# A nanobody against a core-binding domain

The target is a core-binding (CB) domain-containing protein from Kiritimatiellales: MAKEHVKRKMSGKEQVFWGKYAEKLAKYGVSGRNAEWHVRRAQEFVYGLDGLKLNAVSSAYLDSYLDVLGRTPGFKVWQLRQVIYALRILFLEMTELDWPAAYDWKKGSGRLIRHFGIQLPWQAVF

The starting nanobody is: EVQLVESGGGLVQAGGSLRLSCAASGFTISGSSLYWYRQAPGKEREWVAAILRSGRTHYADSVKGRFTISRDNSKNTVYLQMNSLKPEDTAVYYCNVLPGGAYPFGDDYWGQGTQVTVSS

Predicted starting complex, target first:
Amino acid sequence: MAKEHVKRKMSGKEQVFWGKYAEKLAKYGVSGRNAEWHVRRAQEFVYGLDGLKLNAVSSAYLDSYLDVLGRTPGFKVWQLRQVIYALRILFLEMTELDWPAAYDWKKGSGRLIRHFGIQLPWQAVF
Amino acid sequence: EVQLVESGGGLVQAGGSLRLSCAASGFTISGSSLYWYRQAPGKEREWVAAILRSGRTHYADSVKGRFTISRDNSKNTVYLQMNSLKPEDTAVYYCNVLPGGAYPFGDDYWGQGTQVTVSS
Repeated sequence: MAKEHVKRKMSGKEQVFWGKYAEKLAKYGVSGRNAEWHVRRAQEFVYGLDGLKLNAVSSAYLDSYLDVLGRTPGFKVWQLRQVIYALRILFLEMTELDWPAAYDWKKGSGRLIRHFGIQLPWQAVF
Repeated sequence: EVQLVESGGGLVQAGGSLRLSCAASGFTISGSSLYWYRQAPGKEREWVAAILRSGRTHYADSVKGRFTISRDNSKNTVYLQMNSLKPEDTAVYYCNVLPGGAYPFGDDYWGQGTQVTVSS
């Protein structure tokens, strides 16, 4: 049998965590291949924390993360929206933090304006 | 067996300084991320500072510029230097560690806490 490159095996606790996250996605109507992508977006964030606990993440840290993605060449508008939605569920459902409930998750629209040159219609009229 | 023992708490006047220590045993801190939390009476426990395996530090906005987290790997000890203390800093301070290779899904460990009281 040809040798296959083995991805890092998840520990039992990793499997439980991502299993719970997937259950939360289902409660939000996210399933199938769409759920796989949401899990990937959340994992990219979590594994990029470099030892910073999820419950220690500030809203400023999240703002910076999203700003970097919005400035990344080749990163599309729909991908940024997907990241924002995946992280909203992650922070609301998988953390004990208070700030996610008050966070402006619609900042994606503002990032679209800043990064892609999209103007609000009334502003563009002038 | 992993143990964390905090020390250095006490009563101090506003504007004063304290240095908290957290001595670790049962693992080597050099490969771990280390955290300080605090809990004031009637409030939820809140994160204060982190020093990551890489050496990067992070601070809560309420303490940034006044508190400094550091570690001494040779003594297997993490520190929190607290300057310009305010009555609002009054709390039990807890050391917390996530041993190396366990993040984000390993067990973390907590100390018993040390009381810091800042009088006006």

The site spans a helical face (target K13, E14, F17, W18, V46 and Y47) and a neighbouring loop (target D50, G51, L52 and K53). At the start, binder F105 in CDR3 lies against the helices, while binder Y35, L52, H58, N96, Y103 and D108 meet the loop.

All structures and outcomes here come from computation, not from an assay. Numbering is sequential along each chain, with no antibody scheme. Every mutation is in the binder, and each step is compared with the incumbent, the best design so far.

## CDR3 and the helical face

Step 1 makes Y to Q at position 35 and F to H at position 105. In a word, predicted binding is worse. Y35 hydrogen-bonds to the target G51 backbone and leans on K53, while F105 sits among target K13, E14, F17, W18 and Y47. Both replacements are more polar, and the variant has no reliable placement, so their effects cannot be separated.

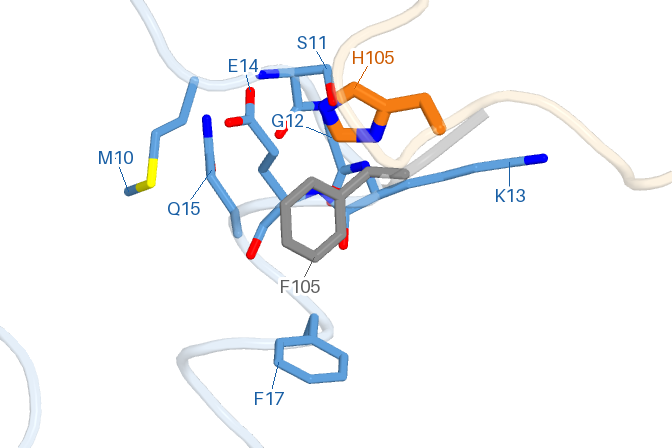
F to H at position 105, overlaid on the earlier pose near target K13, E14 and F17, with the old side chain gray, the new one orange and target residues blue. Throughout, dashed lines are the polar contacts of just the one model drawn; the text counts only contacts that most of the models share.

Step 2 makes S to A at position 33, A to R at 102 and P to I at 104. The model expects this variant to bind better. R102 forms a salt bridge with target D50, where alanine had no steady partner. I104 rests against target G51 and K53, whereas proline met V46 and Y47, and position 33 still only grazes target G51. The pose shifts: F105 gains target V46 and loses K13, and Y103 leaves target G51. The charge pair may help, but it is not isolated. All three mutations carry forward.

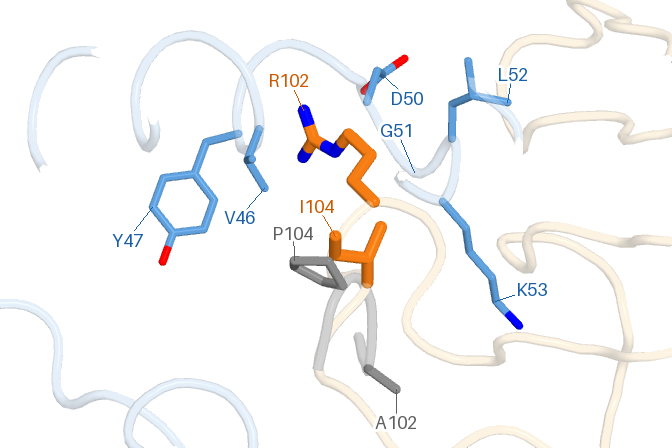
P to I at position 104 and A to R at 102, with target V46, D50, G51 and K53.

Step 3 makes R to G at position 102, Y to F at 103 and F to W at 105. The modelled association deteriorates sharply, with no dependable pose. Glycine cannot pair with target D50, phenylalanine lacks the hydroxyl of Y103, which now hydrogen-bonds to target S11 and E14, and tryptophan may crowd the helical face. Any of these could be responsible.

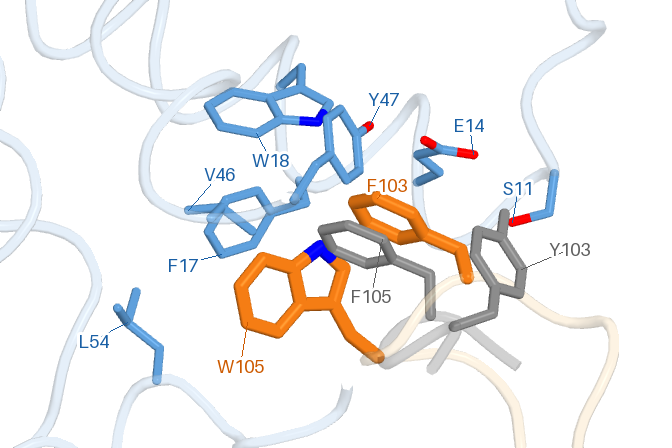
F to W at position 105 and Y to F at 103, overlaid on the earlier pose by target S11, E14 and W18.

Step 4 makes G to Y at position 101, R to N at 102 and F to W at 105. The computed effect on binding is strongly unfavorable. A large ring replaces a glycine that only brushes target G51, the charge facing target D50 disappears, and the ring at 105 grows again. The complex is too uncertain to show which matters.

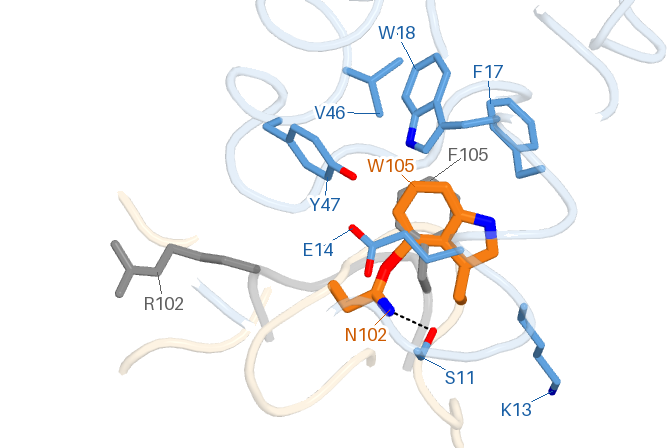
F to W at position 105 and R to N at 102, with target E14, F17, W18 and Y47.

## Aromatic side chains across the site

Step 5 makes Y to N at position 35 and H to Y at 58. Put briefly, predicted binding is far worse. Asparagine may be too short to copy the bond from Y35 to target G51, and tyrosine needs more room than H58 beside target L52 and Y61. No trustworthy pose emerges to settle either idea.

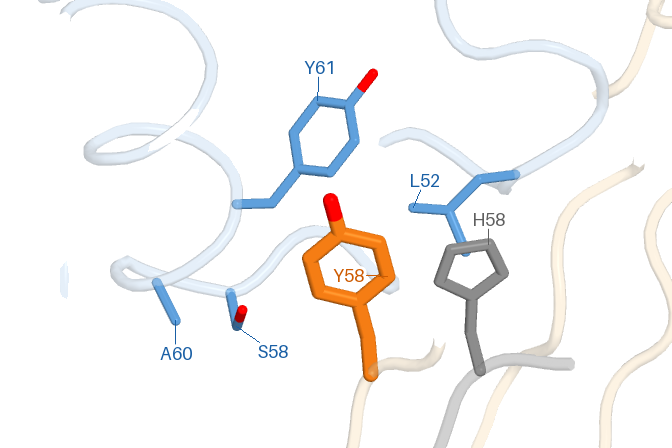
H to Y at position 58, with target L52 and Y61.

Step 6 makes Y to G at position 103 and F to Y at 105. This variant is expected to bind much worse, and its position is unresolved. Glycine removes the side chain that meets target S11 and E14, while tyrosine brings a hydroxyl to the largely hydrophobic patch of target F17, W18, V46 and Y47.

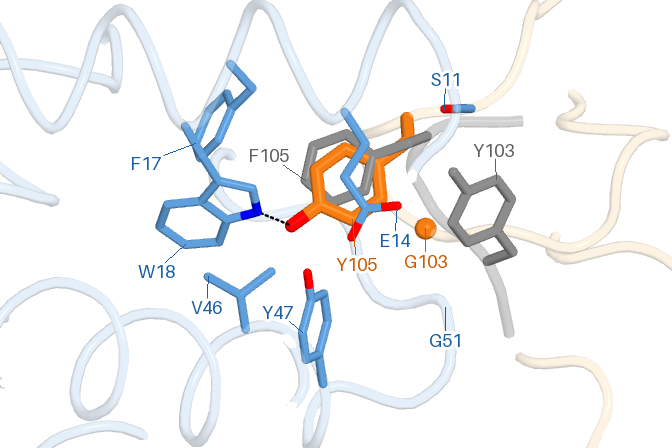
F to Y at position 105 and Y to G at 103, with target S11, E14, F17 and W18.

Step 7 makes Y to E at position 103 alone. The association seems to deteriorate greatly in the model, which cannot place the binder securely. Losing the ring and putting an acid near target E14 are both plausible costs.

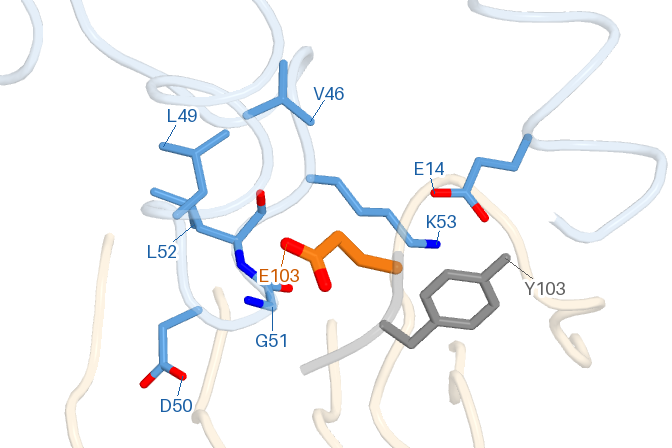
Y to E at position 103, overlaid on the earlier pose near target E14, D50 and G51.

Step 8 makes F to R at position 105 and G to F at 106. The predicted effect is heavily unfavorable, with no settled complex. Arginine puts a charge against the hydrophobic patch. G106 hydrogen-bonds to target K13 through its backbone, and a bulky ring could disturb that geometry.

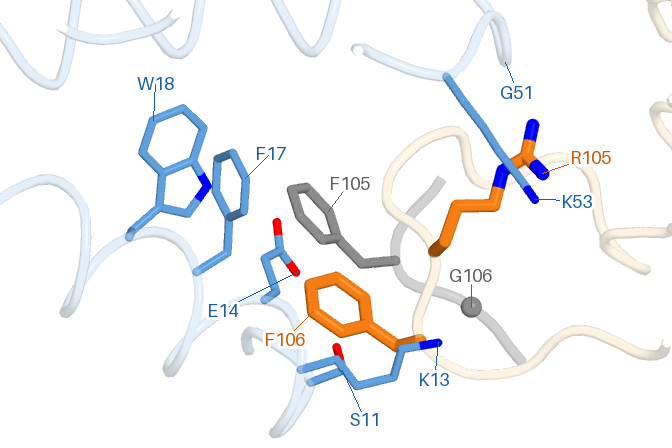
F to R at position 105 and G to F at 106, overlaid on the earlier pose by target K13, F17 and W18.

Step 9 makes F to Y at position 105 alone. The short verdict on predicted binding is far worse. One added hydroxyl is enough to leave the pose in doubt, which suggests that the space by target F17, W18 and Y47 has no room or partner for it.

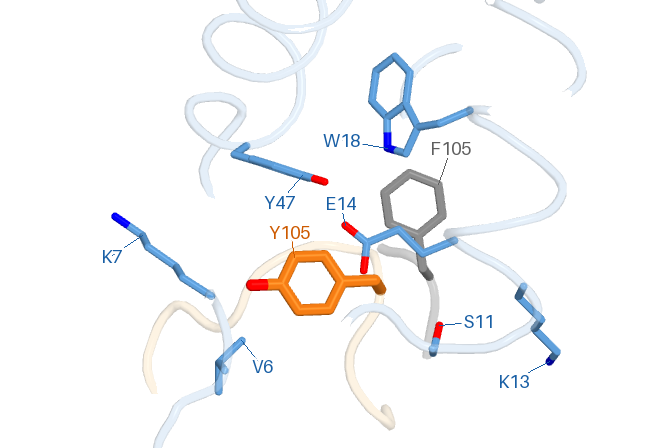
F to Y at position 105, with target E14, W18 and Y47.

## CDR3 from base to tip

Step 10 makes D to L at position 108. The variant probably binds much worse, according to the model, and has no reliable orientation. D108 forms a salt bridge with target K53 that leucine cannot make, so this lysine appears to need an acidic partner.

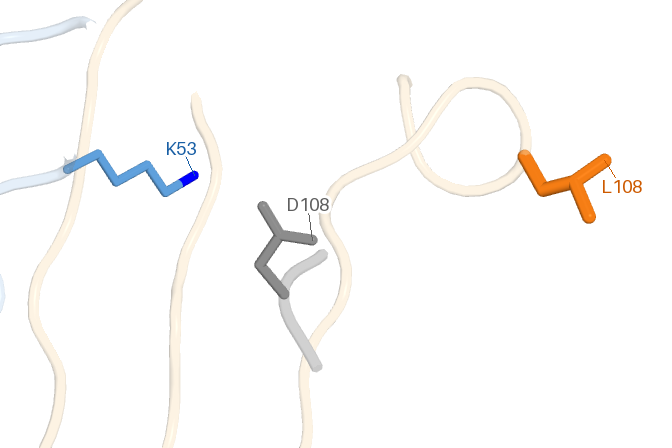
D to L at position 108, overlaid on the earlier pose beside target K53.

Step 11 makes L to V at position 98, G to I at 101 and I to T at 104. The computed association weakens markedly. L98 and G101 only skim target G51, while I104 lies against target G51 and K53. Three β-branched replacements might reshape CDR3, but the prediction is too unsure to tell.

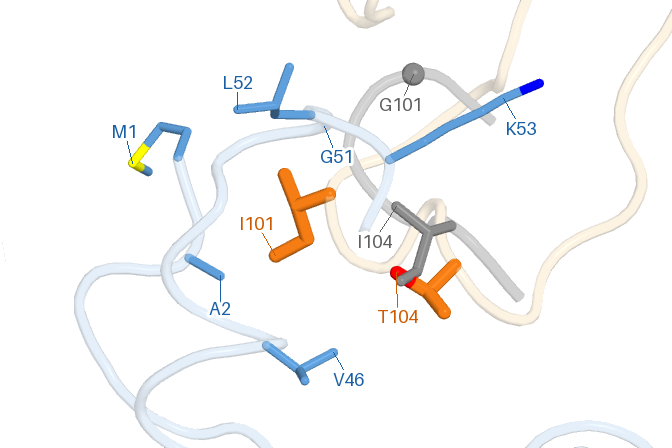
I to T at position 104 and G to I at 101, with target V46, G51 and K53.

Step 12 makes F to L at position 105. The modelled effect is strongly unfavorable, and the binder finds no definite seat. Leucine is hydrophobic too, so the flat ring itself probably matters against target F17, W18 and Y47.

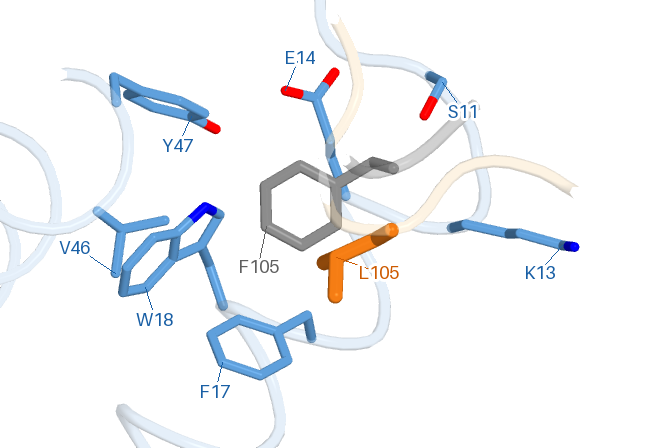
F to L at position 105, with target F17, W18, V46 and Y47.

Step 13 makes G to S at position 101. In a word, the predicted result is worse. Glycine's faint contact with target G51 goes, and serine gains no steady partner. That explains little, though the loop may rely on glycine's backbone freedom.

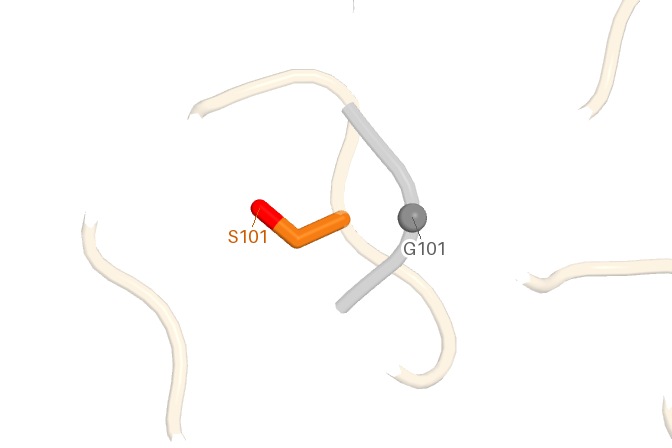
G to S at position 101, with no target residue close enough to draw.

## Around the target loop from D50 to K53

Step 14 makes Y to D at position 35 and G to A at 106. This variant is predicted to bind better. D35 gives up tyrosine's hydrogen bond to target G51 and its ring contact with K53, forming a salt bridge with that lysine instead. A106 keeps the backbone bond to target K13. Charge pairing is an attractive explanation, and the Q and N tried earlier lack that charge, but no variant isolates position 35. Both mutations carry forward.

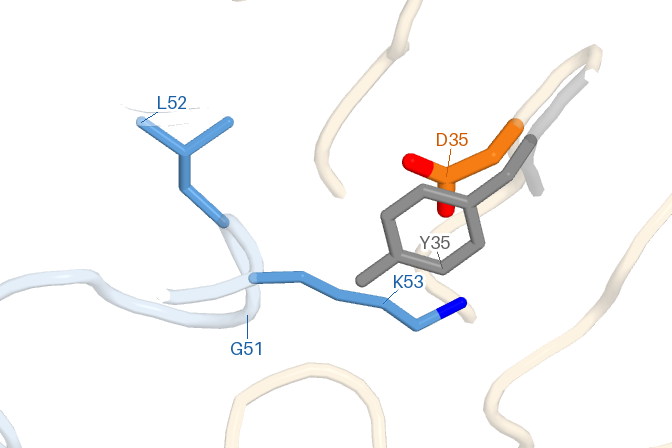
Y to D at position 35, with target G51, L52 and K53.

Step 15 makes H to F at position 58. The modelled association improves. The partners remain target L52 and Y61, so the gain probably comes from a less polar ring suiting these hydrophobic neighbours. F58 joins the incumbent.

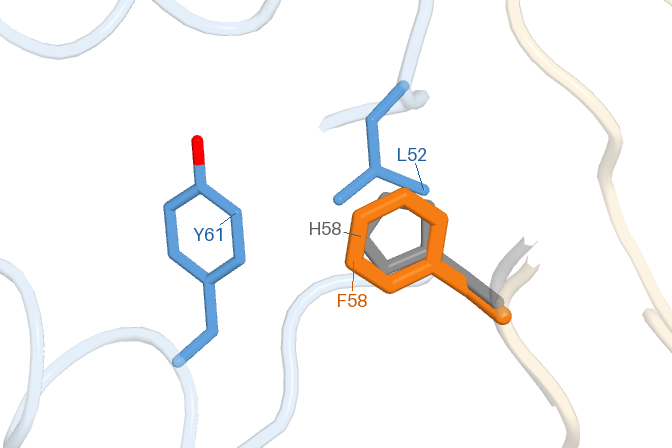
H to F at position 58, with target L52 and Y61.

Step 16 makes L to I at position 52 and F to M at 58. The predicted effect is severely unfavorable, with no credible docking. Binder L52 covers target D50, G51 and L52, and isoleucine branches differently. Methionine removes the ring beside target L52 and Y61. Either change of shape could spoil the fit.

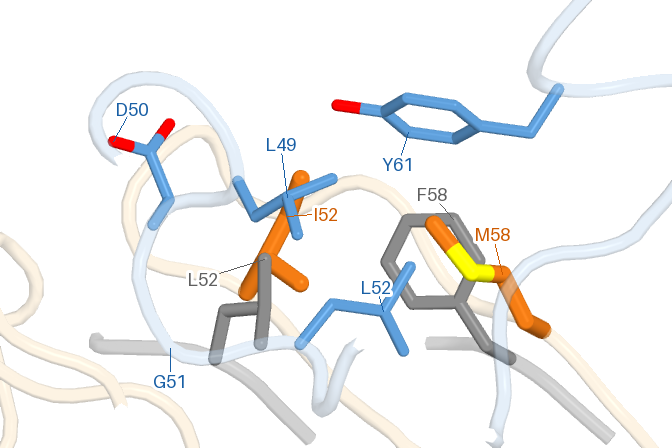
L to I at position 52 and F to M at 58, with target D50, G51, L52 and Y61.

Step 17 makes Y to E at position 103 and I to N at 104. Summed up, expected binding is far worse, and the pose is again uncertain. In this incumbent, Y103 lies against target D50 and G51, and I104 against target V46. Glutamate would again face an acid, and asparagine offers valine little nonpolar surface.

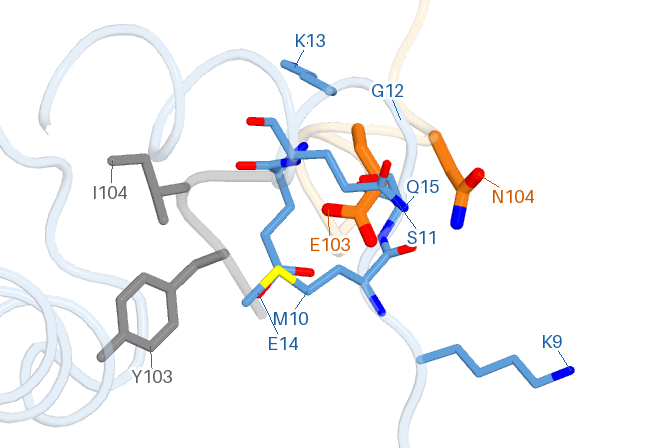
Y to E at position 103 and I to N at 104, overlaid on the earlier pose near target S11, K13 and E14.

Step 18 makes L to Y at position 98. The variant binds worse, in the model's estimate. Leucine hardly reaches target G51, whereas tyrosine presses against target K53. The added contact does not explain the decline, although the ring might crowd the lysine's polar partners.

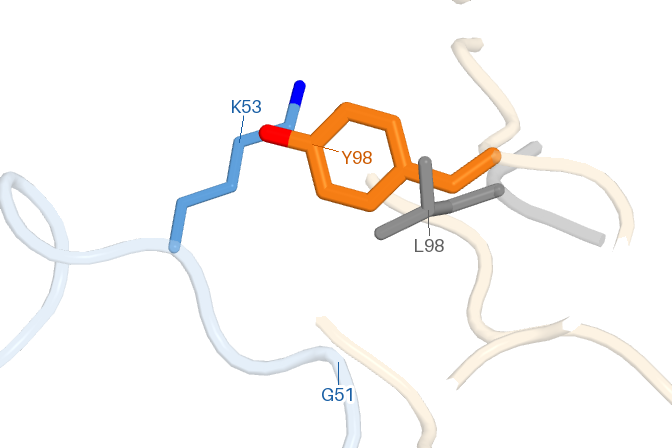
L to Y at position 98, with target G51 and K53.

## What this target wants

The best design comes from step 15 and carries A33, D35, F58, R102, I104 and A106: EVQLVESGGGLVQAGGSLRLSCAASGFTISGSALDWYRQAPGKEREWVAAILRSGRTFYADSVKGRFTISRDNSKNTVYLQMNSLKPEDTAVYYCNVLPGGRYIFADDYWGQGTQVTVSS

It is predicted to bind far better than the start, though its interface is modelled with only moderate confidence.

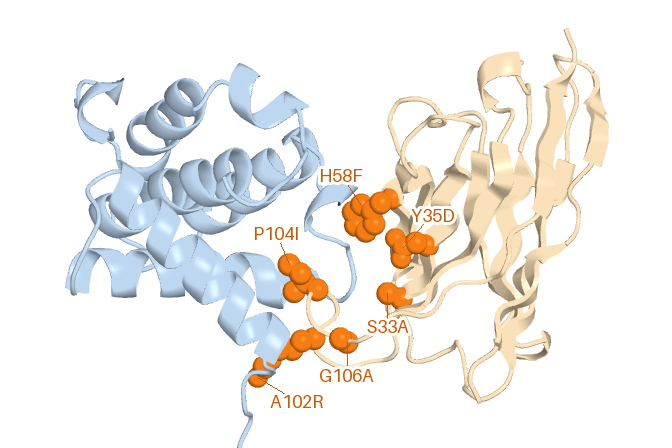
The final complex, with the target pale blue, the binder pale orange and the side chains that differ from the start as orange spheres.

The predictions favor phenylalanine at binder position 105, against target F17, W18, V46 and Y47, with I104 beside V46. They favor a nonpolar ring at 58 against target L52 and Y61, and retain binder L52 and Y103 over target D50 and G51.

They also favor complementary charges. Target K53 pairs with binder D35 and hydrogen-bonds to N96, and D108 is worth keeping even though its earlier salt bridge is not among the final contacts. Target D50 ends up paired with binder R53, while R102 moves to target E14, close to the like charge of R8.

On these predictions, avoid tyrosine or leucine at 105, glutamate at 103, leucine at 108, serine at 101 and tyrosine at 98, each unfavorable on its own. Mutations tried only in combination support weaker conclusions.